Designing a helical minibinder against the toxin RelE

How can a small helical protein cover a surface that mixes lysines and arginines with exposed aliphatic side chains, a glutamate and a glycine-containing loop? Charged and polar groups need partners when they lose their water, while hydrocarbon needs a close nonpolar fit. This is the problem posed by the addiction module toxin RelE from Candidatus Woesebacteria.

Target sequence: MEVVVTPQAKKQIKKLSKVTQILIVEKLKKLELGILVNFQKLSGYKGAFRVRVGNYRIVYRLLKGKAYVVLVGHRKEIYLLLRKLLG

Starting binder, 91 residues: QSIFKLKVEKAKKMLNKVRKSGDVEEIADLFDFVFDLMDEMGFSDDVIFDITEEIEEEVPKLIKNSGNGGSDNDQIIYILYLFLKKLEKKA

This is the structural model for those sequences.
Amino acid sequence: MEVVVTPQAKKQIKKLSKVTQILIVEKLKKLELGILVNFQKLSGYKGAFRVRVGNYRIVYRLLKGKAYVVLVGHRKEIYLLLRKLLG
Amino acid sequence: QSIFKLKVEKAKKMLNKVRKSGDVEEIADLFDFVFDLMDEMGFSDDVIFDITEEIEEEVPKLIKNSGNGGSDNDQIIYILYLFLKKLEKKA
């Protein structure tokens, strides 16, 4: 499955430590290979999913056979960022 | 209580394996295991955040000051070691 990182999510990733970026890349590789197992569907947001990386969360949407990474943020902030992005 | 000690020992065995392999996927899986364990032990988000910040502040300083430098994978492995040391005391 093709994984597309939005410009906003790319900026969010670039602000993180190098260690966290490496761990995120490994998680996105599993998503691309279709072997990601510990994802959660986001209640109230159709076709949106969340996965964990340490203290961070990756939010992605499945659309037209692609996975769009729309948000990467700290576990404490992800809900607020999600509300701002998707309403 | 004994279940958490068993899981800490399992994580230590995983750490020894990834030290030898250097496999970034296995390192990332161990990182997820450690964070799952902290949640299972009942640590609040604030405690987990404080532990993580303390460790992350120490690791970059150590690597910058050593002639070793290390790879990014070595940094993650050392972070995992520090997490396991803290969890071993609490389990």

Every structure and binding effect described here is computed, not measured. Mutations are always in the binder, and each mutant is built from and compared with the incumbent, the best design so far.

1. On binder helix 2, V24 rests against target E26, and D32 forms a salt bridge with target K27. What do V24A and D32N do together? Prediction: The pair is strongly deleterious, and the starting design stays. No reliable complex emerges. Lost packing or lost charge could be responsible, but the two cannot be separated here.

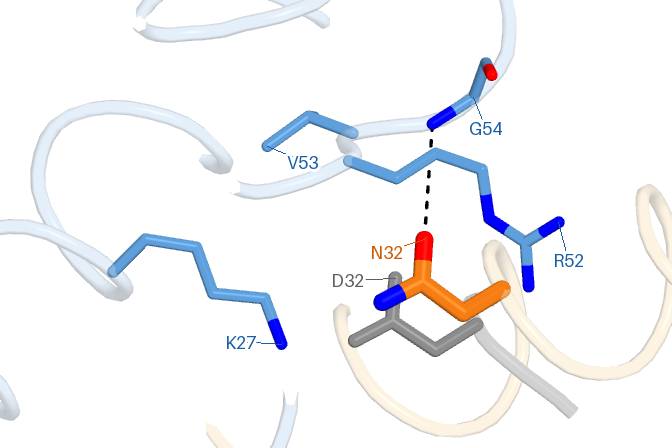
D32N, with the old side chain in gray, the new one in orange, and target K27, R52, V53 and G54 in blue. In every panel, a dashed line is a polar contact in that particular model; the discussion ignores those that don't recur across predictions.

2. Next to V24 and its contact with target E26, binder E25 only grazes target E26 and K30. What follows from V24L with E25S? Prediction: This mutant is beneficial and becomes the incumbent. L24 reaches target I22 as well as E26, while S25 remains peripheral. The longer side chain may bury more nonpolar surface, and removing an acid near target E26 may ease repulsion.

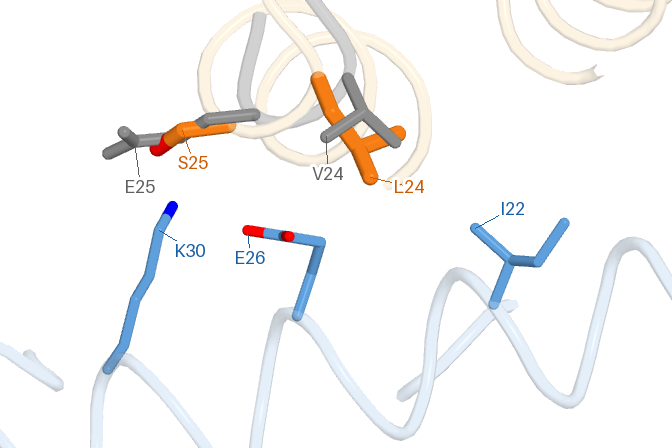
V24L and E25S beside target I22, E26 and K30.

3. Binder D32 pairs with target K27, and binder F35 lies over target G54. How does D32N with F35H fare? Prediction: The effect is strongly deleterious. N32 meets target R52 and hydrogen-bonds to the backbone of target G54, which H35 still covers. However, the binder shifts, and its D29 and D39 lose their salt bridges to target K30 and R52, respectively. These losses may outweigh the new contacts.

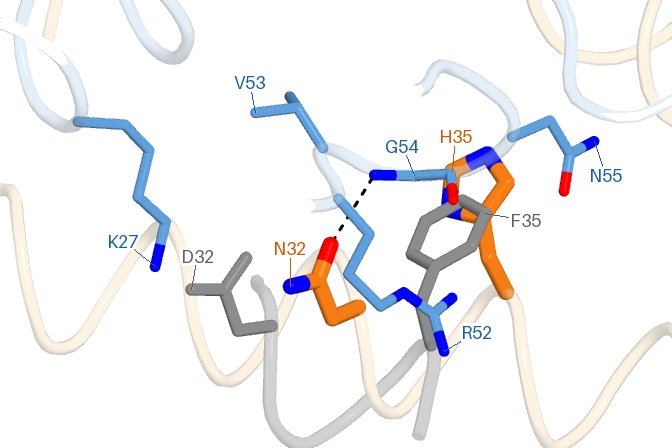
D32N and F35H with target K27, R52, G54 and N55.

4. F35 covers target G54, while I79 on binder helix 4 touches target V19. What if F35H is combined with I79Y? Prediction: The combination is deleterious. Both new rings keep the old partners, and contacts elsewhere are both gained and lost, so the cause is unclear. One possibility is that the smaller, more polar histidine covers the glycine less well.

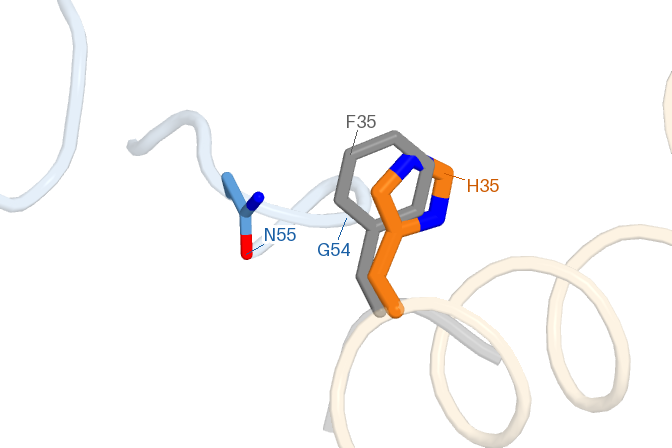
F35H near target G54 and N55, with the old binder laid onto the new pose.

5. Binder A28 sits against target E26. Binder D72 touches target I22 and forms a salt bridge with target K18. What comes of A28G and D72M? Prediction: They are deleterious together. G28 merely brushes target L23, and M72 keeps the packing without the salt bridge. The missing charge pair and glycine's poor helix propensity are both plausible costs.

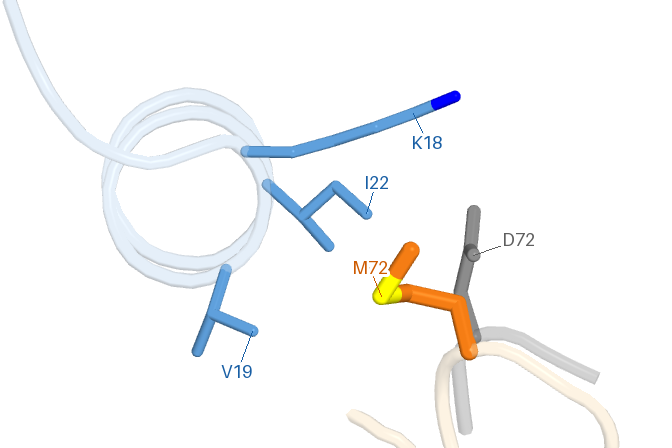
D72M with target K18, V19 and I22.

6. F49 on binder helix 3 scarcely reaches target H74, and Q75 on binder helix 4 has no consistent partner. How do F49Q and Q75L compare with the incumbent? Prediction: The pair is beneficial and is carried forward. Q49 hydrogen-bonds to target N55 and H74, and L75 settles against target V19. Each side chain seems better matched to its surroundings, one polar and one nonpolar, though either could supply the gain.

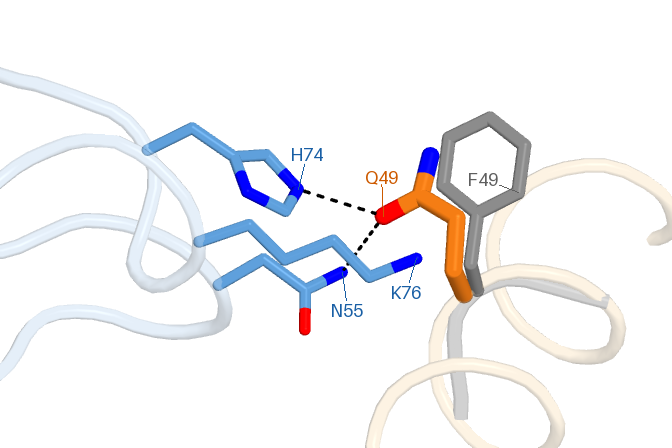
F49Q among target N55, H74 and K76.

7. On binder helix 3, D46 forms a salt bridge with target K76, and T52 hydrogen-bonds to target N55. What happens with D46A and T52V? Prediction: A strongly deleterious result follows, with no dependable placement of the binder. Valine resembles threonine in shape but lacks its hydroxyl, and alanine has no charge, so the loss of polar partners is a likely cause.

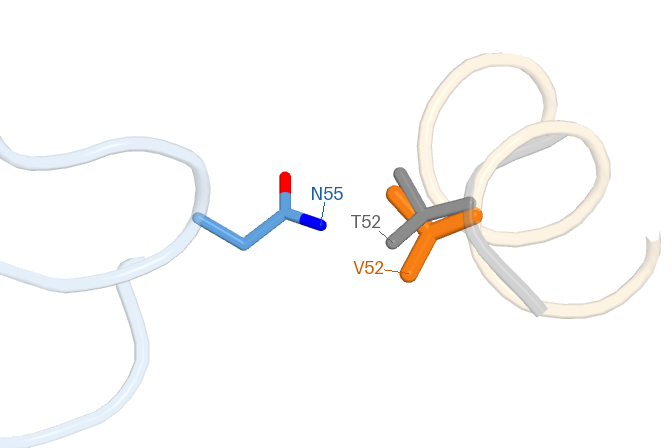
T52V near target N55, with the mutant laid onto the incumbent's pose.

8. Binder L24 contacts target I22 and E26, while binder D39 pairs with target R52 and R75. What is the effect of L24M with D39Y? Prediction: It is strongly deleterious. The binder moves, M24 has no lasting contact, and Y39 hydrogen-bonds to target N55, which binder T52 releases. Replacing a compact acid between arginines with a bulky neutral ring may drive the shift, although L24M could contribute.

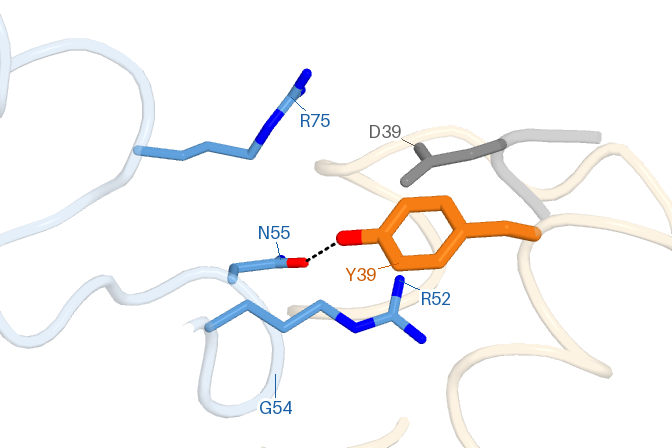
D39Y with target R52, G54, N55 and R75.

9. Binder Q49 hydrogen-bonds to target N55 and H74. What does Q49E do alone? Prediction: The mutation is neutral, and Q49 stays. E49 gives up those hydrogen bonds for a salt bridge with target K76, apparently an exchange of similar value.

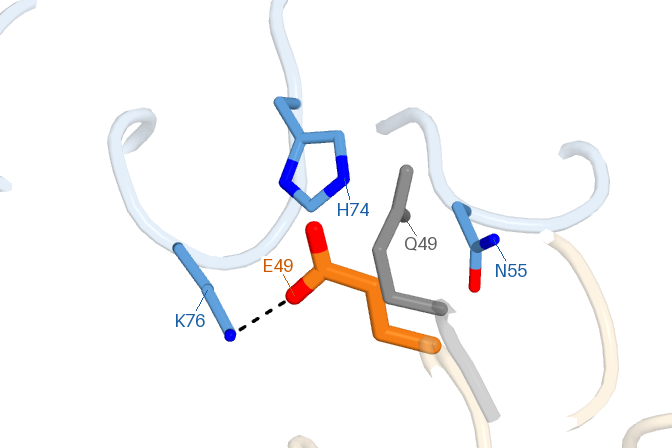
Q49E with target N55, H74 and K76.

10. On binder helix 2, I27 makes no regular contact, and D32 still pairs with target K27. How does I27M with D32N turn out? Prediction: The mutant is beneficial and replaces the incumbent. M27 lightly touches target L23, and N32 hydrogen-bonds to the backbone of target R52 and G54. Binder D29 switches from target K30 to K27, while binder D39 loses target R52. Unlike a carboxylate, an amide can donate hydrogen bonds, which may suit this exposed backbone. Since D32N also appears in mutants 1 and 3, its value seems to depend on the accompanying mutations, or to be masked by them.

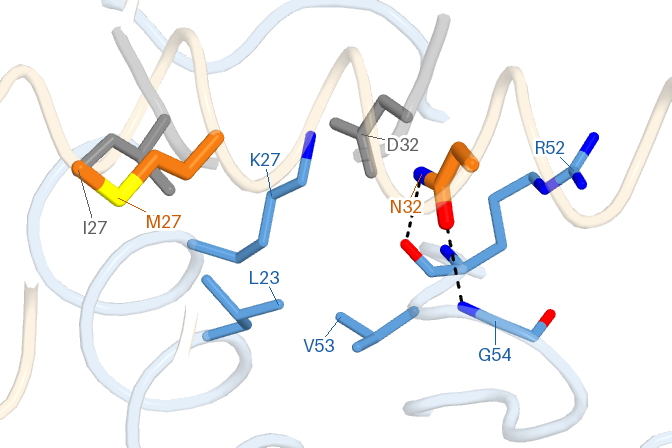
D32N and I27M with target L23, K27, R52 and G54.

11. Binder F35 now lies across target G54 and N55, while binder I77 has no stable target contact. What results from F35H with I77L? Prediction: The pair is strongly deleterious, leaving no trustworthy complex. Every mutant containing F35H has fallen behind, which suggests that this loop prefers phenylalanine, although the mutation is never isolated.

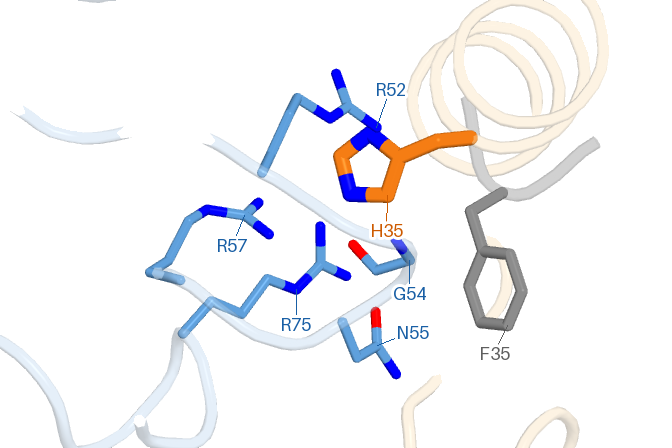
F35H near target R52, G54 and N55, with the mutant superimposed on the incumbent's pose.

12. Binder N32 bonds to the backbone of target R52 and G54, and binder I48 skims target N55 and R75. What about N32W with I48K? Prediction: Together they are strongly deleterious, and the bound arrangement is uncertain. Tryptophan may be too large for the amide's niche, and lysine may be repelled by target R75.

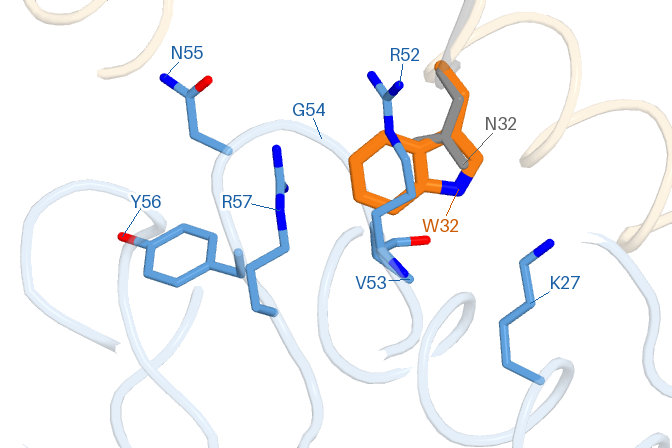
N32W near target K27, R52, V53 and G54, with the mutant laid onto the incumbent's pose.

13. Binder D45 forms a salt bridge with target R75 and leans on target K76. Binder Q49 now only just reaches target H74. How do D45A and Q49M perform? Prediction: The outcome is strongly deleterious, with no well-defined interface. Because Q49 makes so little contact here, the missing acid is the likelier cause, but this remains an inference.

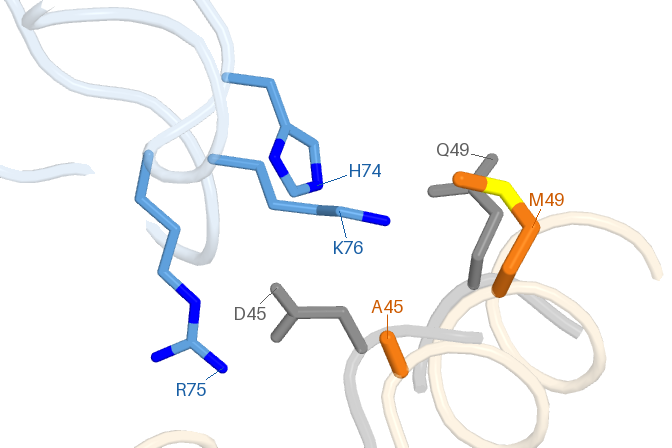
D45A and Q49M near target H74, R75 and K76, with the mutant overlaid on the incumbent's pose.

14. Binder F35 covers target G54 and N55, and binder L75 rests on target K18 and V19. What do F35M and L75Q bring? Prediction: This mutant is strongly deleterious and cannot be placed reliably. Methionine lacks a flat face to lay against the loop, and glutamine returns a polar group to a nonpolar contact. Either change could matter.

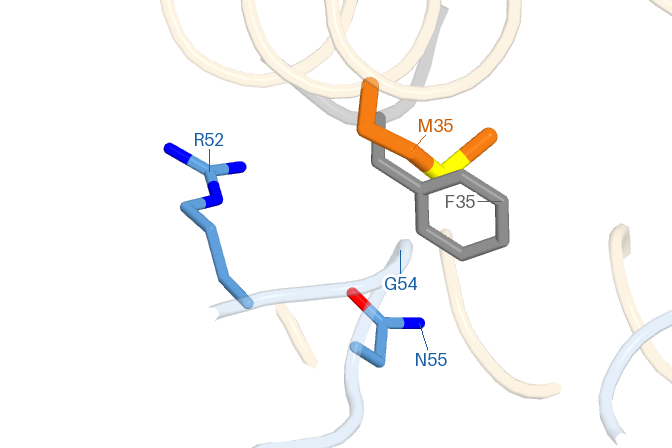
F35M with target R52, G54 and N55.

15. F31 on binder helix 2 nestles among target V19, L23, V53 and G54. What does adding a hydroxyl through F31Y do? Prediction: The single mutation is beneficial and joins the incumbent. Y31 keeps the same neighbors, while binder I76 trades target V19 for L23. No hydrogen bond from the hydroxyl is evident, so the contacts leave the gain largely unexplained, though subtle repacking is possible.

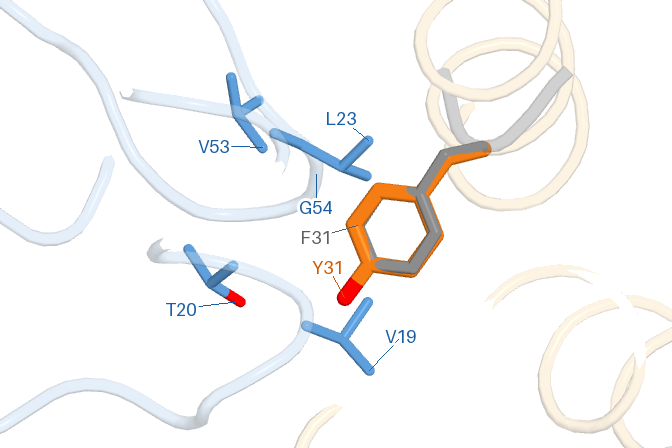
F31Y among target V19, T20, L23, V53 and G54.

16. Binder V34 has no persistent target contact, whereas binder I79 touches target V19. What is expected of V34I with I79A? Prediction: The change is neutral and is not kept. I34 remains out of contact, A79 still meets target V19, and binder E56 and I76 now touch that valine too. These neighbors may compensate for the smaller side chain.

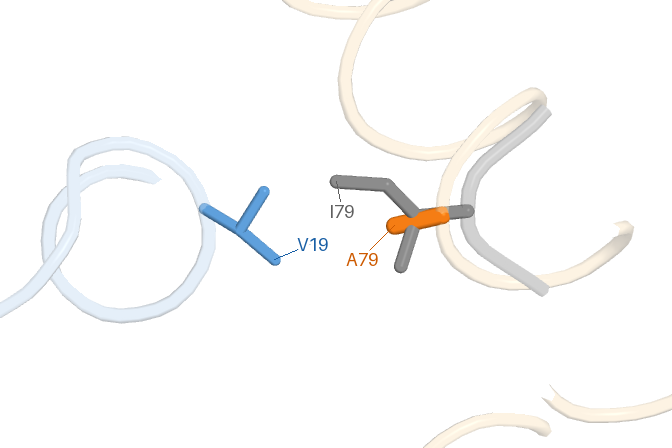
I79A beside target V19.

17. Binder A28 makes only glancing contact with target L23 and K27, and binder E53 has no settled partner. Where do A28L and E53K lead? Prediction: Their net effect is neutral, so the incumbent stands. L28 fits against target L23, K27 and V53, while binder K53 stays unengaged. Binder D29 loses its salt bridge to target K27 and binder Y31 loses target V19, which may cancel the added packing.

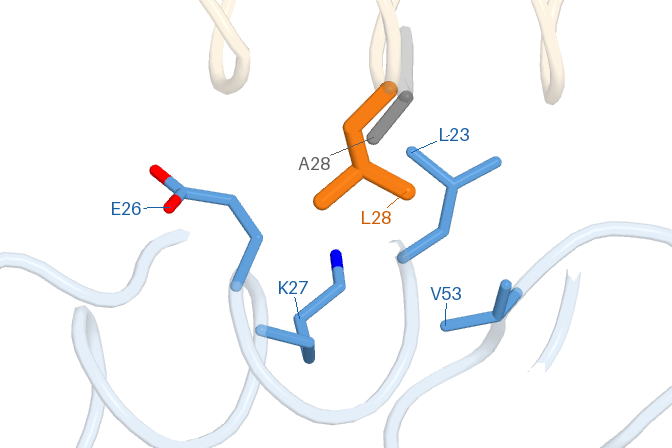
A28L with target L23, E26, K27 and V53.

18. On binder helix 3, I48 lies at the edge of target N55 and R75, and E56 hydrogen-bonds to target S17. What happens with I48W and E56M? Prediction: The pair is strongly deleterious, and no credible complex is obtained. Methionine cannot reproduce the glutamate's hydrogen bond, and tryptophan might crowd the interface, but neither explanation can be confirmed.

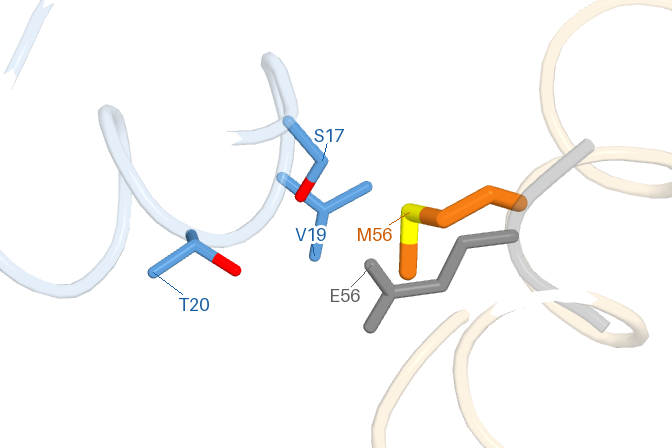
E56M near target S17, V19 and T20.

19. Binder L24 touches target E26, and binder D36 forms a salt bridge with target R52. How does L24F with D36Q fare? Prediction: The result is strongly deleterious. F24 contacts target I22 and E26, but Q36 hardly reaches target R52. Losing the remaining salt bridge to that arginine is a likely cost, though the larger ring at position 24 may also fit poorly.

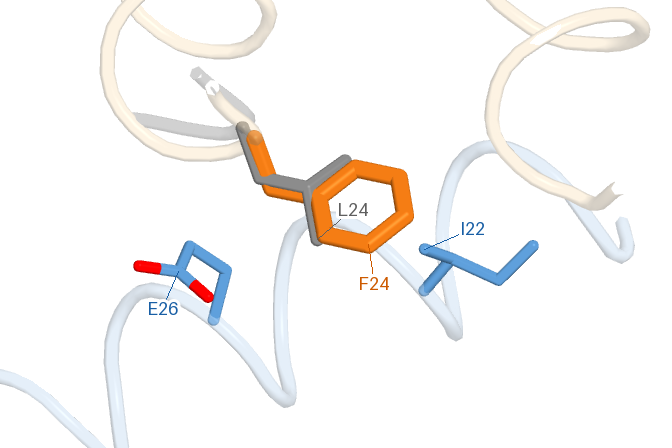
L24F beside target I22 and E26.

The best design overall is mutant 15, which carries V24L, E25S, I27M, F31Y, D32N, F49Q and Q75L. It is predicted to be far better than the starting design, and its interface is modelled with confidence.

Final binder: QSIFKLKVEKAKKMLNKVRKSGDLSEMADLYNFVFDLMDEMGFSDDVIQDITEEIEEEVPKLIKNSGNGGSDNDLIIYILYLFLKKLEKKA

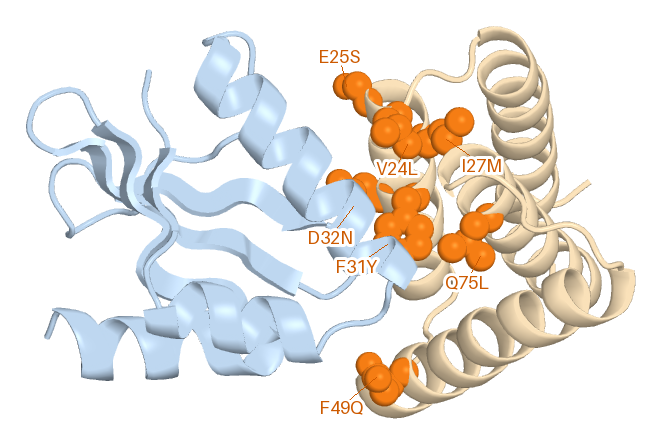
The final complex, with the target in pale blue, the binder in pale orange, and side chains that differ from the start as orange spheres.

What does this target want from a binder? The predictions favor an aromatic center on helix 2, with tyrosine at 31 against target V19, L23, V53 and G54, and phenylalanine at 35 over target G54 and N55. Asparagine at 32, introduced alongside M27, supplies hydrogen bonds to the target backbone. Nearby, they favor leucine at 24 against target E26 and aliphatic side chains at 75 and 76 against the target helix bearing V19, I22 and L23. Only F31Y is shown to help on its own, since the other gains come in pairs.

Around this center, the predictions favor acids at binder positions 29, 36, 39 and 45, facing target K27, R52 and R75, and retention of the binder's polar D46, T52, E56 and D72. There is more latitude at 49, where glutamine and glutamate perform alike, and apparently for leucine at 28 or alanine at 79. Judging from paired mutations, the changes to avoid are replacing F35, neutralizing the acids that face the target's arginines, putting glycine at 28, and placing tryptophan at 32 or tryptophan or lysine at 48.